# Designing an antibody Fv against a putative gamma-glutamylcyclotransferase

The target, from Saccharophagus degradans: MSKHIFTYGSLMFAPVWRGIVDGKYRHLSAAATGIKRVKIVGQSASESYPVAFRHPSAPWLTGQLYLNVEPSDLQKLDAFEGSYYQRETIQVIADGTPYQADIYLLKRQYLHLATELPWSPQDFERDHLEAFIREYSPA

The starting Fv: VH: EVKLVESGGDLVKPGGSLKLSCAASGFTVSDYAMSWVRQTPDKRLEWVATIADFVPETYYPDSVKGRFTISRDNAKNTLYLQIDSLKSEDTAIYFCARDFQESFLGYWGQGTSVTVSS VL: DIVMTQSPATLSVTPGDRVSLSCRASQTINSVVHWYQQKSHESPRLLIKFNNKLVSGIPSRFSGSGSGSDFTLSINSVEPEDVGVYYCQNQDGGILTFGGGTKLEIK

The site includes helical target residues around Gly19, Ser44, Phe80 and Tyr136, along with loop residues such as Asp22, Ile40, Tyr84 and Tyr110. Binder residues carry HC (heavy chain) or LC (light chain), and unprefixed residues are the target's. Numbering is sequential along each chain, not by an antibody scheme. All structures and binding effects here are computed, and none has been tested experimentally.

## The rim and the light-chain loops

Problem. HC Tyr59 grazes Tyr110. LC Lys53 lies along Gly19 to Val21, hydrogen-bonds to the Arg18 and Val21 backbones and forms a salt bridge with Asp22. What verdict would you give HC Y59E with LC K53R?

Solution. Strongly unfavourable; predicted binding goes down, and the starting design stays. The candidate has no reliable pose. Arginine keeps the charge but may fit lysine's niche poorly, though the new glutamate could also be responsible.

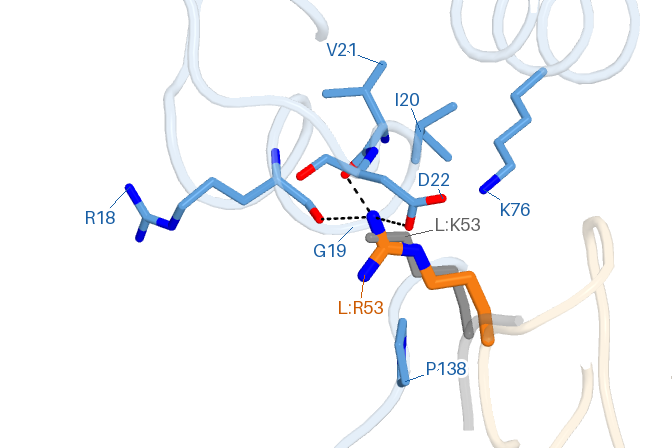
LC K53R beside target Arg18 to Asp22, with the old side chain gray, the new one orange and target residues blue. Only one of the repeated predictions is pictured each time, with dashes for its possible hydrogen bonds; the text counts only contacts that most of the models share.

Problem. LC Gln91 and LC Gly94, in CDR-L3, make no lasting target contact. What's the verdict on LC Q91Y/G94N?

Solution. Favourable: predicted binding improves, and this becomes the best design so far. Neither new residue holds the target, so the effect may be indirect. HC Phe54 gains Val41, and HC Glu102 and HC Ser103 hydrogen-bond to the Ser83 and Ala79 backbones respectively, while LC Phe50 loses Tyr136.

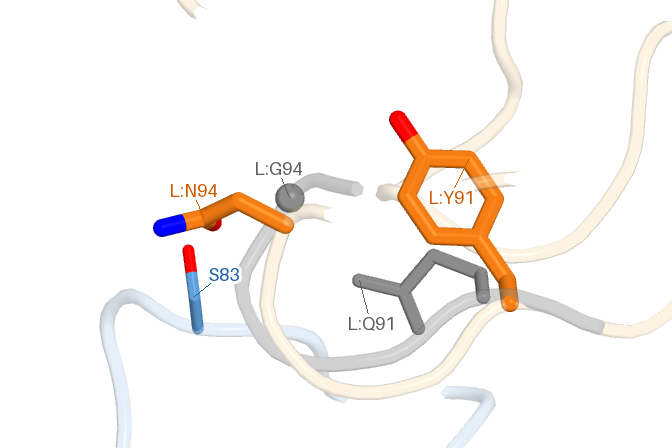
LC Q91Y/G94N, shown with target Ser83.

## The heavy-chain loops, from Ile40 to Tyr136

Problem. HC Asp31 hydrogen-bonds to the Ser44 backbone, and HC Phe100 rests against Phe80, Glu135 and Tyr136. Is HC D31Q/F100Y favourable or unfavourable for binding?

Solution. Unfavourable, by prediction, so it is dropped. HC Gln31 bonds to Ser44 and the Gly42 backbone, but HC Tyr100 loses Glu135, and backbone bonds to Ala79 and Phe80 disappear. The added hydroxyl may displace CDR-H3 from this aromatic patch.

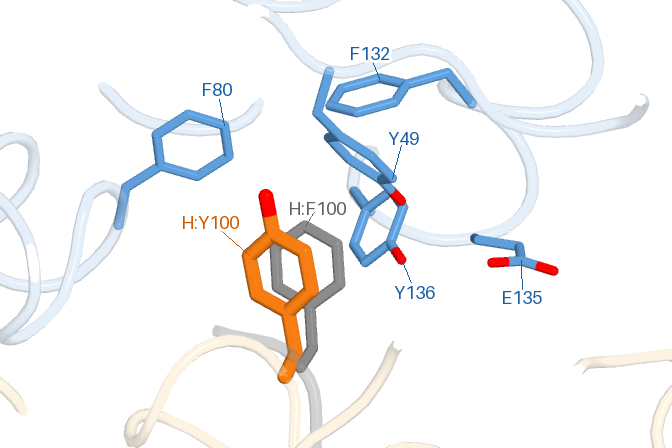
HC F100Y among target Tyr49, Phe80, Phe132, Glu135 and Tyr136.

Problem. HC Tyr32 hydrogen-bonds to Glu135, HC Arg98 forms a salt bridge with it, and LC Ile29 brushes Gln75. Does binding rise after HC Y32L/R98Y with LC I29P?

Solution. No, it is predicted to fall, and the changes are discarded. HC Leu32 has no stable contact, HC Tyr98 only skims Tyr136, and LC Pro29 still brushes Gln75. Depriving the Glu135 carboxylate of these polar partners is the likely cost.

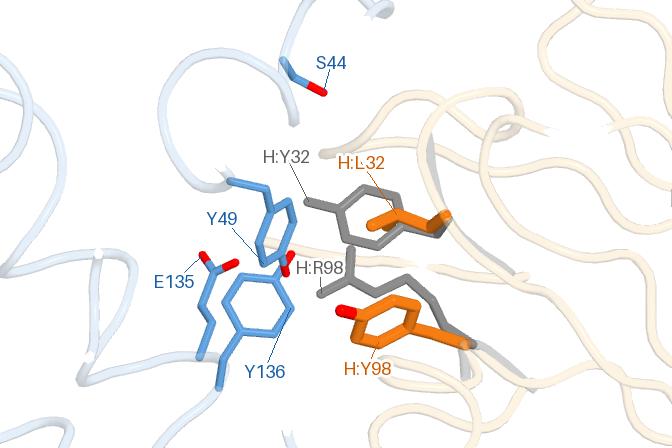
HC Y32L/R98Y near target Glu135 and Tyr136.

Problem. HC Phe54 covers Ile40 and Val41, HC Phe100 meets Phe80, Glu135 and Tyr136, and HC Phe104 leans on Tyr136. What does HC F54S/F100Y/F104W do to affinity?

Solution. It lowers predicted affinity sharply and is not kept. No dependable pose emerges. Serine plausibly gives up hydrophobic packing while the larger rings crowd Tyr136, but these effects cannot be separated.

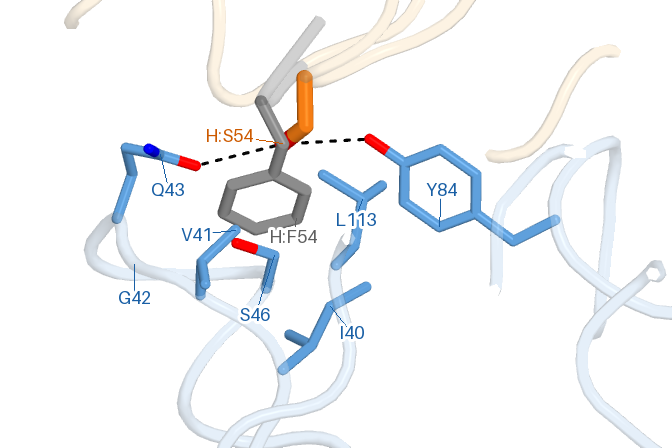
HC F54S near target Ile40, Val41 and Leu113.

Problem. HC Asp31 bonds to the Ser44 backbone, and HC Phe54 sits on Ile40 and Val41. How does HC D31T/F54Y change affinity?

Solution. It probably lowers it, the models suggest, and the candidate is set aside. HC Tyr54 keeps its packing and adds Gly42, whereas HC Thr31 merely grazes Gly42 and Ser44. The lost hydrogen bond may matter, as may a hydroxyl on a nonpolar patch.

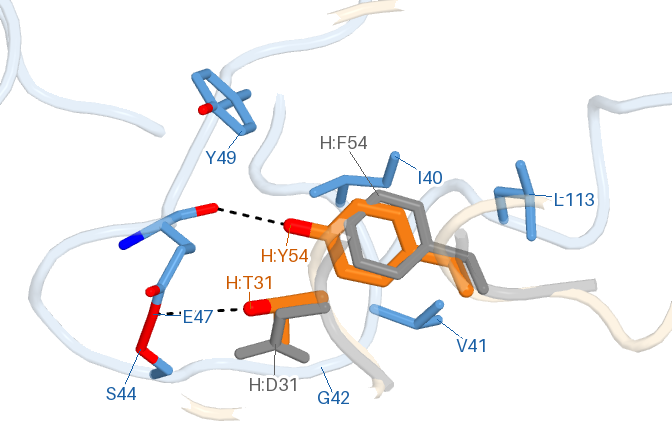
HC D31T/F54Y beside target Ile40, Val41, Gly42 and Ser44.

Problem. HC Phe100 contacts Phe80, Glu135 and Tyr136, while LC Asn51 lies against Lys76. What verdict would you give HC F100A with LC N51Y?

Solution. Strongly unfavourable; modelled binding goes down, and neither change stays. The pose is uncertain. Alanine presumably leaves a gap among the target's rings, and tyrosine may be too bulky beside Lys76.

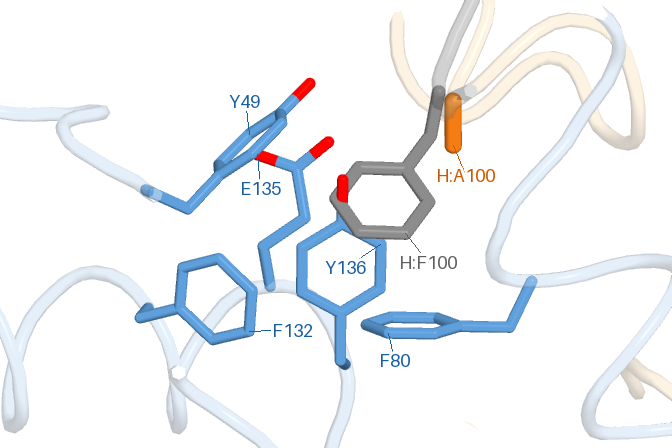
HC F100A facing target Phe80, Glu135 and Tyr136.

Problem. HC Phe100, HC Phe104 and the framework residue LC Lys49 all touch Tyr136, and the lysine hydrogen-bonds to its backbone and to Ser137. What's the verdict on HC F100Y/F104L with LC K49N?

Solution. Unfavourable, with weaker predicted binding, so the best design so far stands. HC Tyr100 loses Phe80, HC Leu104 has no lasting contact, and LC Asn49 hardly reaches Tyr136. The shorter side chains seem to loosen the hold on that ring, despite new contacts elsewhere with Tyr84 and Ser137.

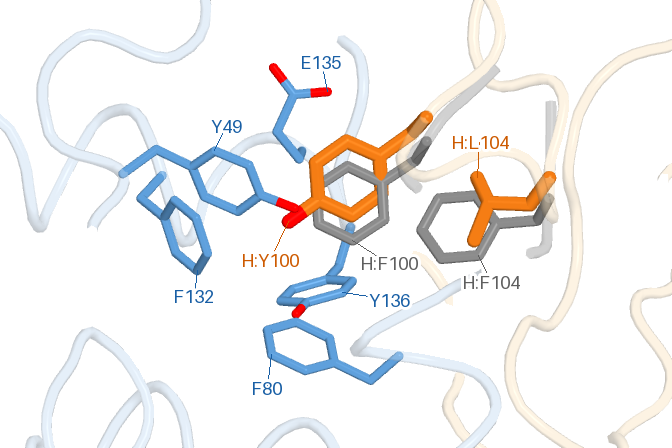
HC F100Y/F104L around target Phe80, Glu135 and Tyr136.

Problem. HC Phe100 sits against Phe80, Glu135 and Tyr136, HC Tyr107 against Pro138, and LC Val32 against Gln75, Lys76 and Ala79. Is HC F100Y/Y107S with LC V32F favourable or unfavourable?

Solution. Very unfavourable in the model, and it is abandoned. No convincing pose is found. A ring may not fit valine's place against the helix, and serine probably forfeits Pro138. HC F100Y again accompanies a predicted loss, though never as a lone change.

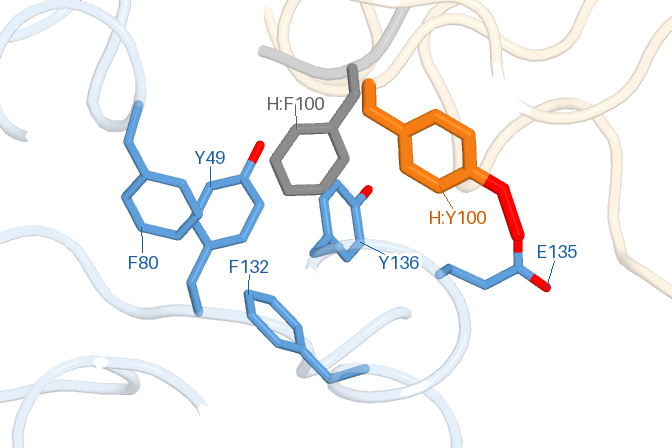
HC F100Y with target Phe80, Phe132 and Tyr136.

## Around Phe80 to Tyr84

Problem. HC Ala52 grazes Tyr84, and HC Asp53 packs against it and hydrogen-bonds to it. HC Gln101 touches Phe80 and bonds to its backbone. Does binding rise after HC A52L/D53E/Q101K?

Solution. Yes, it is predicted to rise, giving a new best design so far. HC Lys101 keeps the Phe80 bond and adds a salt bridge with Glu81. HC Glu53 holds Tyr84 by packing and through its own backbone, while HC Leu52 only skims Ser83 and Tyr84. The charge pairing is a plausible reason, but no change is isolated.

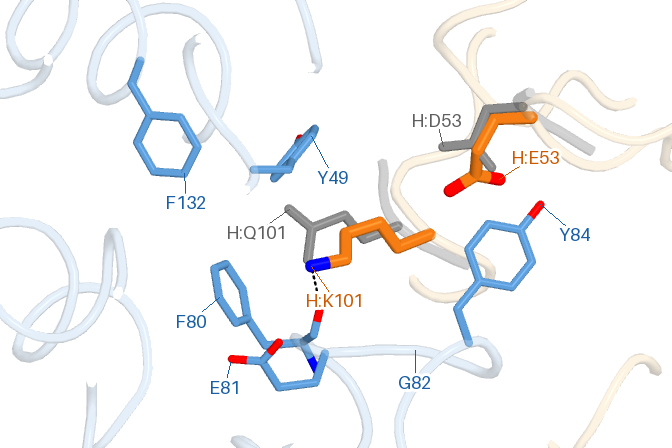
HC D53E/Q101K near target Phe80, Glu81 and Tyr84.

Problem. HC Phe54 now spans Ile40 to Gly42, Ala45 and Leu113. HC Lys101 engages Phe80 and Glu81, and LC Val55 rests on Ser137 and Pro138. What does HC F54Y/K101G with LC V55L do to affinity?

Solution. It greatly lowers predicted affinity and is not carried forward. HC Gly101 loses both partners. HC Tyr54 bonds to the Val41 backbone but leaves Ala45 and Leu113, while LC Leu55 preserves valine's contacts. Removing lysine's charge and reach, and making the loop more flexible, probably contributes.

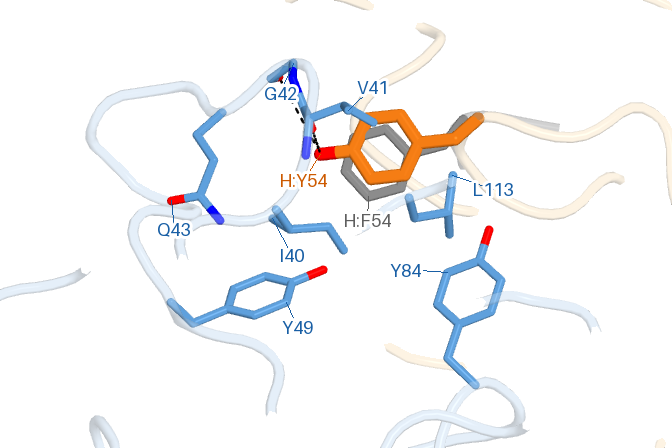
HC F54Y with target Ile40, Val41, Gly42 and Leu113.

## The flanks: Asp22, Ser44, Gln75 and Glu135

Problem. HC Gly106 lightly touches Pro138, and LC Asn52 hydrogen-bonds to Asp22 and Lys76. How does HC G106N with LC N52S change affinity?

Solution. It probably raises it, by prediction, and this becomes the best design so far. HC Asn106 bonds to the Glu135 backbone, and LC Ser52 keeps only Asp22. LC Phe50 gains Ile20 but loses Tyr136 and a bond to Lys76, and HC Tyr32 loses its bond to Glu135. The new backbone anchor may outweigh these losses, though either change could be responsible.

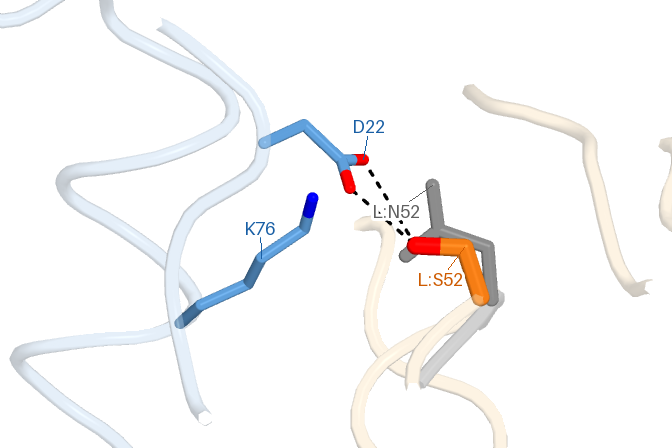
LC N52S beside target Asp22 and Lys76.

Problem. HC Phe54 covers the patch from Ile40 to Leu113, and LC Asn30 brushes Gln75. What verdict would you give HC F54Y with LC N30D?

Solution. Unfavourable; computed binding goes down, and the pair is dropped. LC Asp30 settles against Gln75, but LC Ser31 loses its bond there, as does HC Asp31 with the Gln43 backbone. HC Tyr54 again trades Ala45 and Leu113 for the Val41 backbone, hinting that a plain ring suits this patch better.

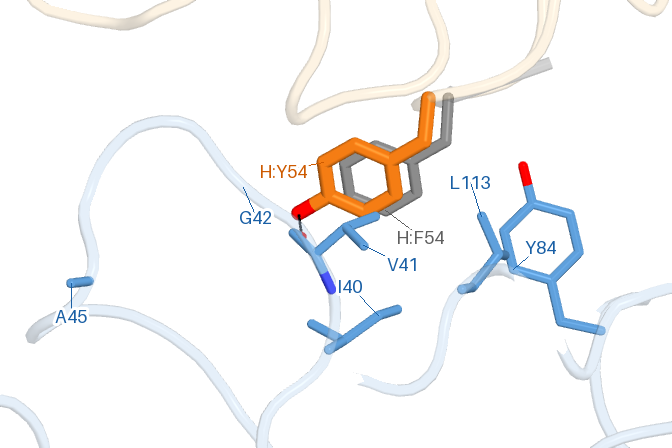
HC F54Y among target Ile40, Val41, Ala45 and Leu113.

Problem. HC Tyr107 now only skims Arg134 and Glu135, and LC Ile29 grazes Gln75. What's the verdict on HC Y107F with LC I29M?

Solution. Neutral. Predicted binding is about the same, so the best design so far remains. HC Phe107 skims Glu135, LC Met29 makes no stable contact, and nearby light-chain gains and losses seem to cancel. Both positions appear peripheral.

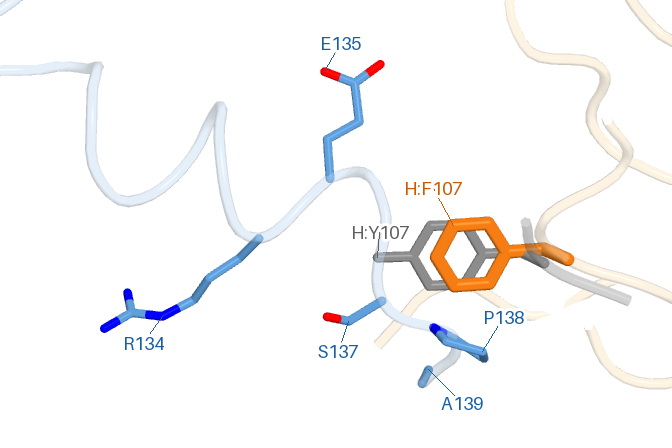
HC Y107F near target Arg134, Glu135 and Pro138.

Problem. HC Arg98 pairs with Glu135, HC Lys101 holds the Phe80 backbone and lies against Glu81, and LC Val32 meets Gln75, Lys76 and Ala79. Is HC R98H/K101Y with LC V32R favourable or unfavourable?

Solution. Strongly unfavourable by prediction, and it is discarded. The candidate lacks a trustworthy pose. Positive charges beside the glutamates are removed while one is added near Lys76, so poorer charge matching is a reasonable guess.

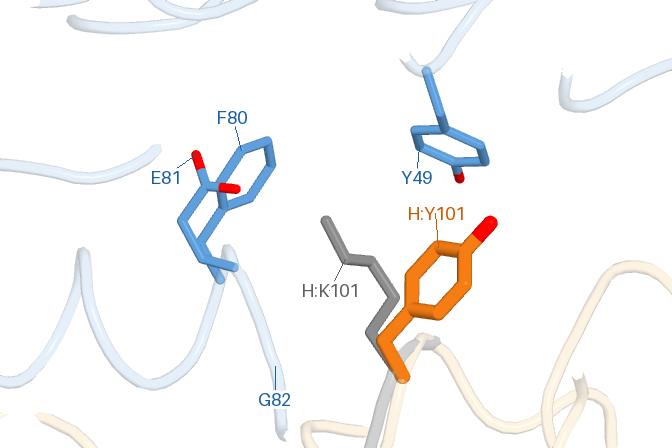
HC K101Y, laid onto the earlier design's pose, near target Phe80 and Glu81.

Problem. HC Asp31 touches Gly42 and hydrogen-bonds to Gln43 and Ser44, while HC Lys101 engages Phe80 and Glu81. Does binding rise after HC D31E/K101G?

Solution. No, it is predicted to fall steeply, and the candidate is not kept. HC Glu31 retains aspartate's bonds and adds the Ala45 backbone, but HC Gly101 hardly touches the target. Both candidates with this glycine fare much worse, which points to the missing lysine without proving it.

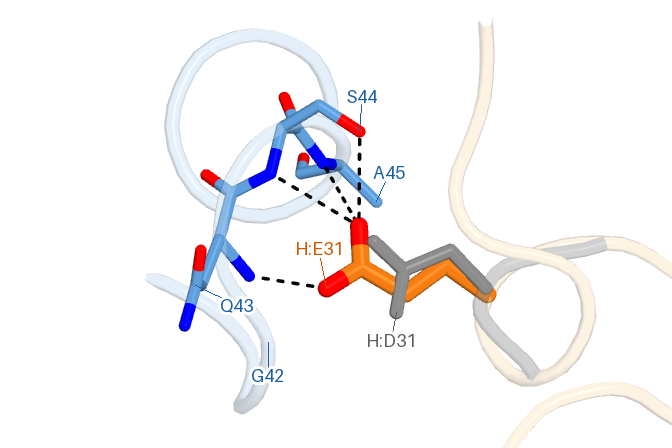
HC D31E beside target Gly42 to Ala45.

## The whole interface

The best design overall carries HC A52L/D53E/Q101K/G106N and LC N52S/Q91Y/G94N. It has a confidently modelled interface and is predicted to bind far better than the starting Fv.

Its sequence: VH: EVKLVESGGDLVKPGGSLKLSCAASGFTVSDYAMSWVRQTPDKRLEWVATILEFVPETYYPDSVKGRFTISRDNAKNTLYLQIDSLKSEDTAIYFCARDFKESFLNYWGQGTSVTVSS VL: DIVMTQSPATLSVTPGDRVSLSCRASQTINSVVHWYQQKSHESPRLLIKFNSKLVSGIPSRFSGSGSGSDFTLSINSVEPEDVGVYYCQNYDGNILTFGGGTKLEIK

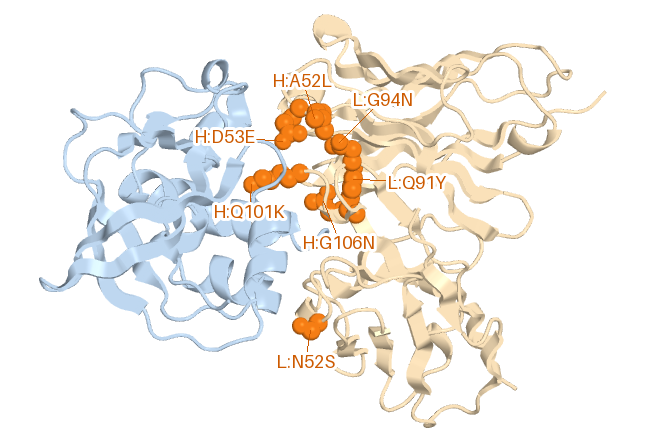
The final complex, with the target pale blue, the binder pale orange and side chains that differ from the start as orange spheres.

The predictions favor phenylalanine at HC 54, on the patch around Ile40 and Leu113, and at HC 100, against Phe80 and Tyr136. They favor positive side chains facing the target's acids: HC Arg98 at Glu135, HC Lys101 at Glu81 and LC Lys53 at Asp22. Compact polar residues supply hydrogen bonds, with HC Asp31 at Gln43 and Ser44, HC Asn106 at the Glu135 backbone and LC Ser52 at Asp22. HC Glu53 holds Tyr84, while LC Val32 and LC Phe50 lie against the Lys76 helix and LC Lys49 against Tyr136.

The models argue against adding hydroxyls to HC Phe54 or HC Phe100, shrinking those rings, removing the positive charges or enlarging LC Val32. Because every candidate combines changes, these preferences are inferences about each position.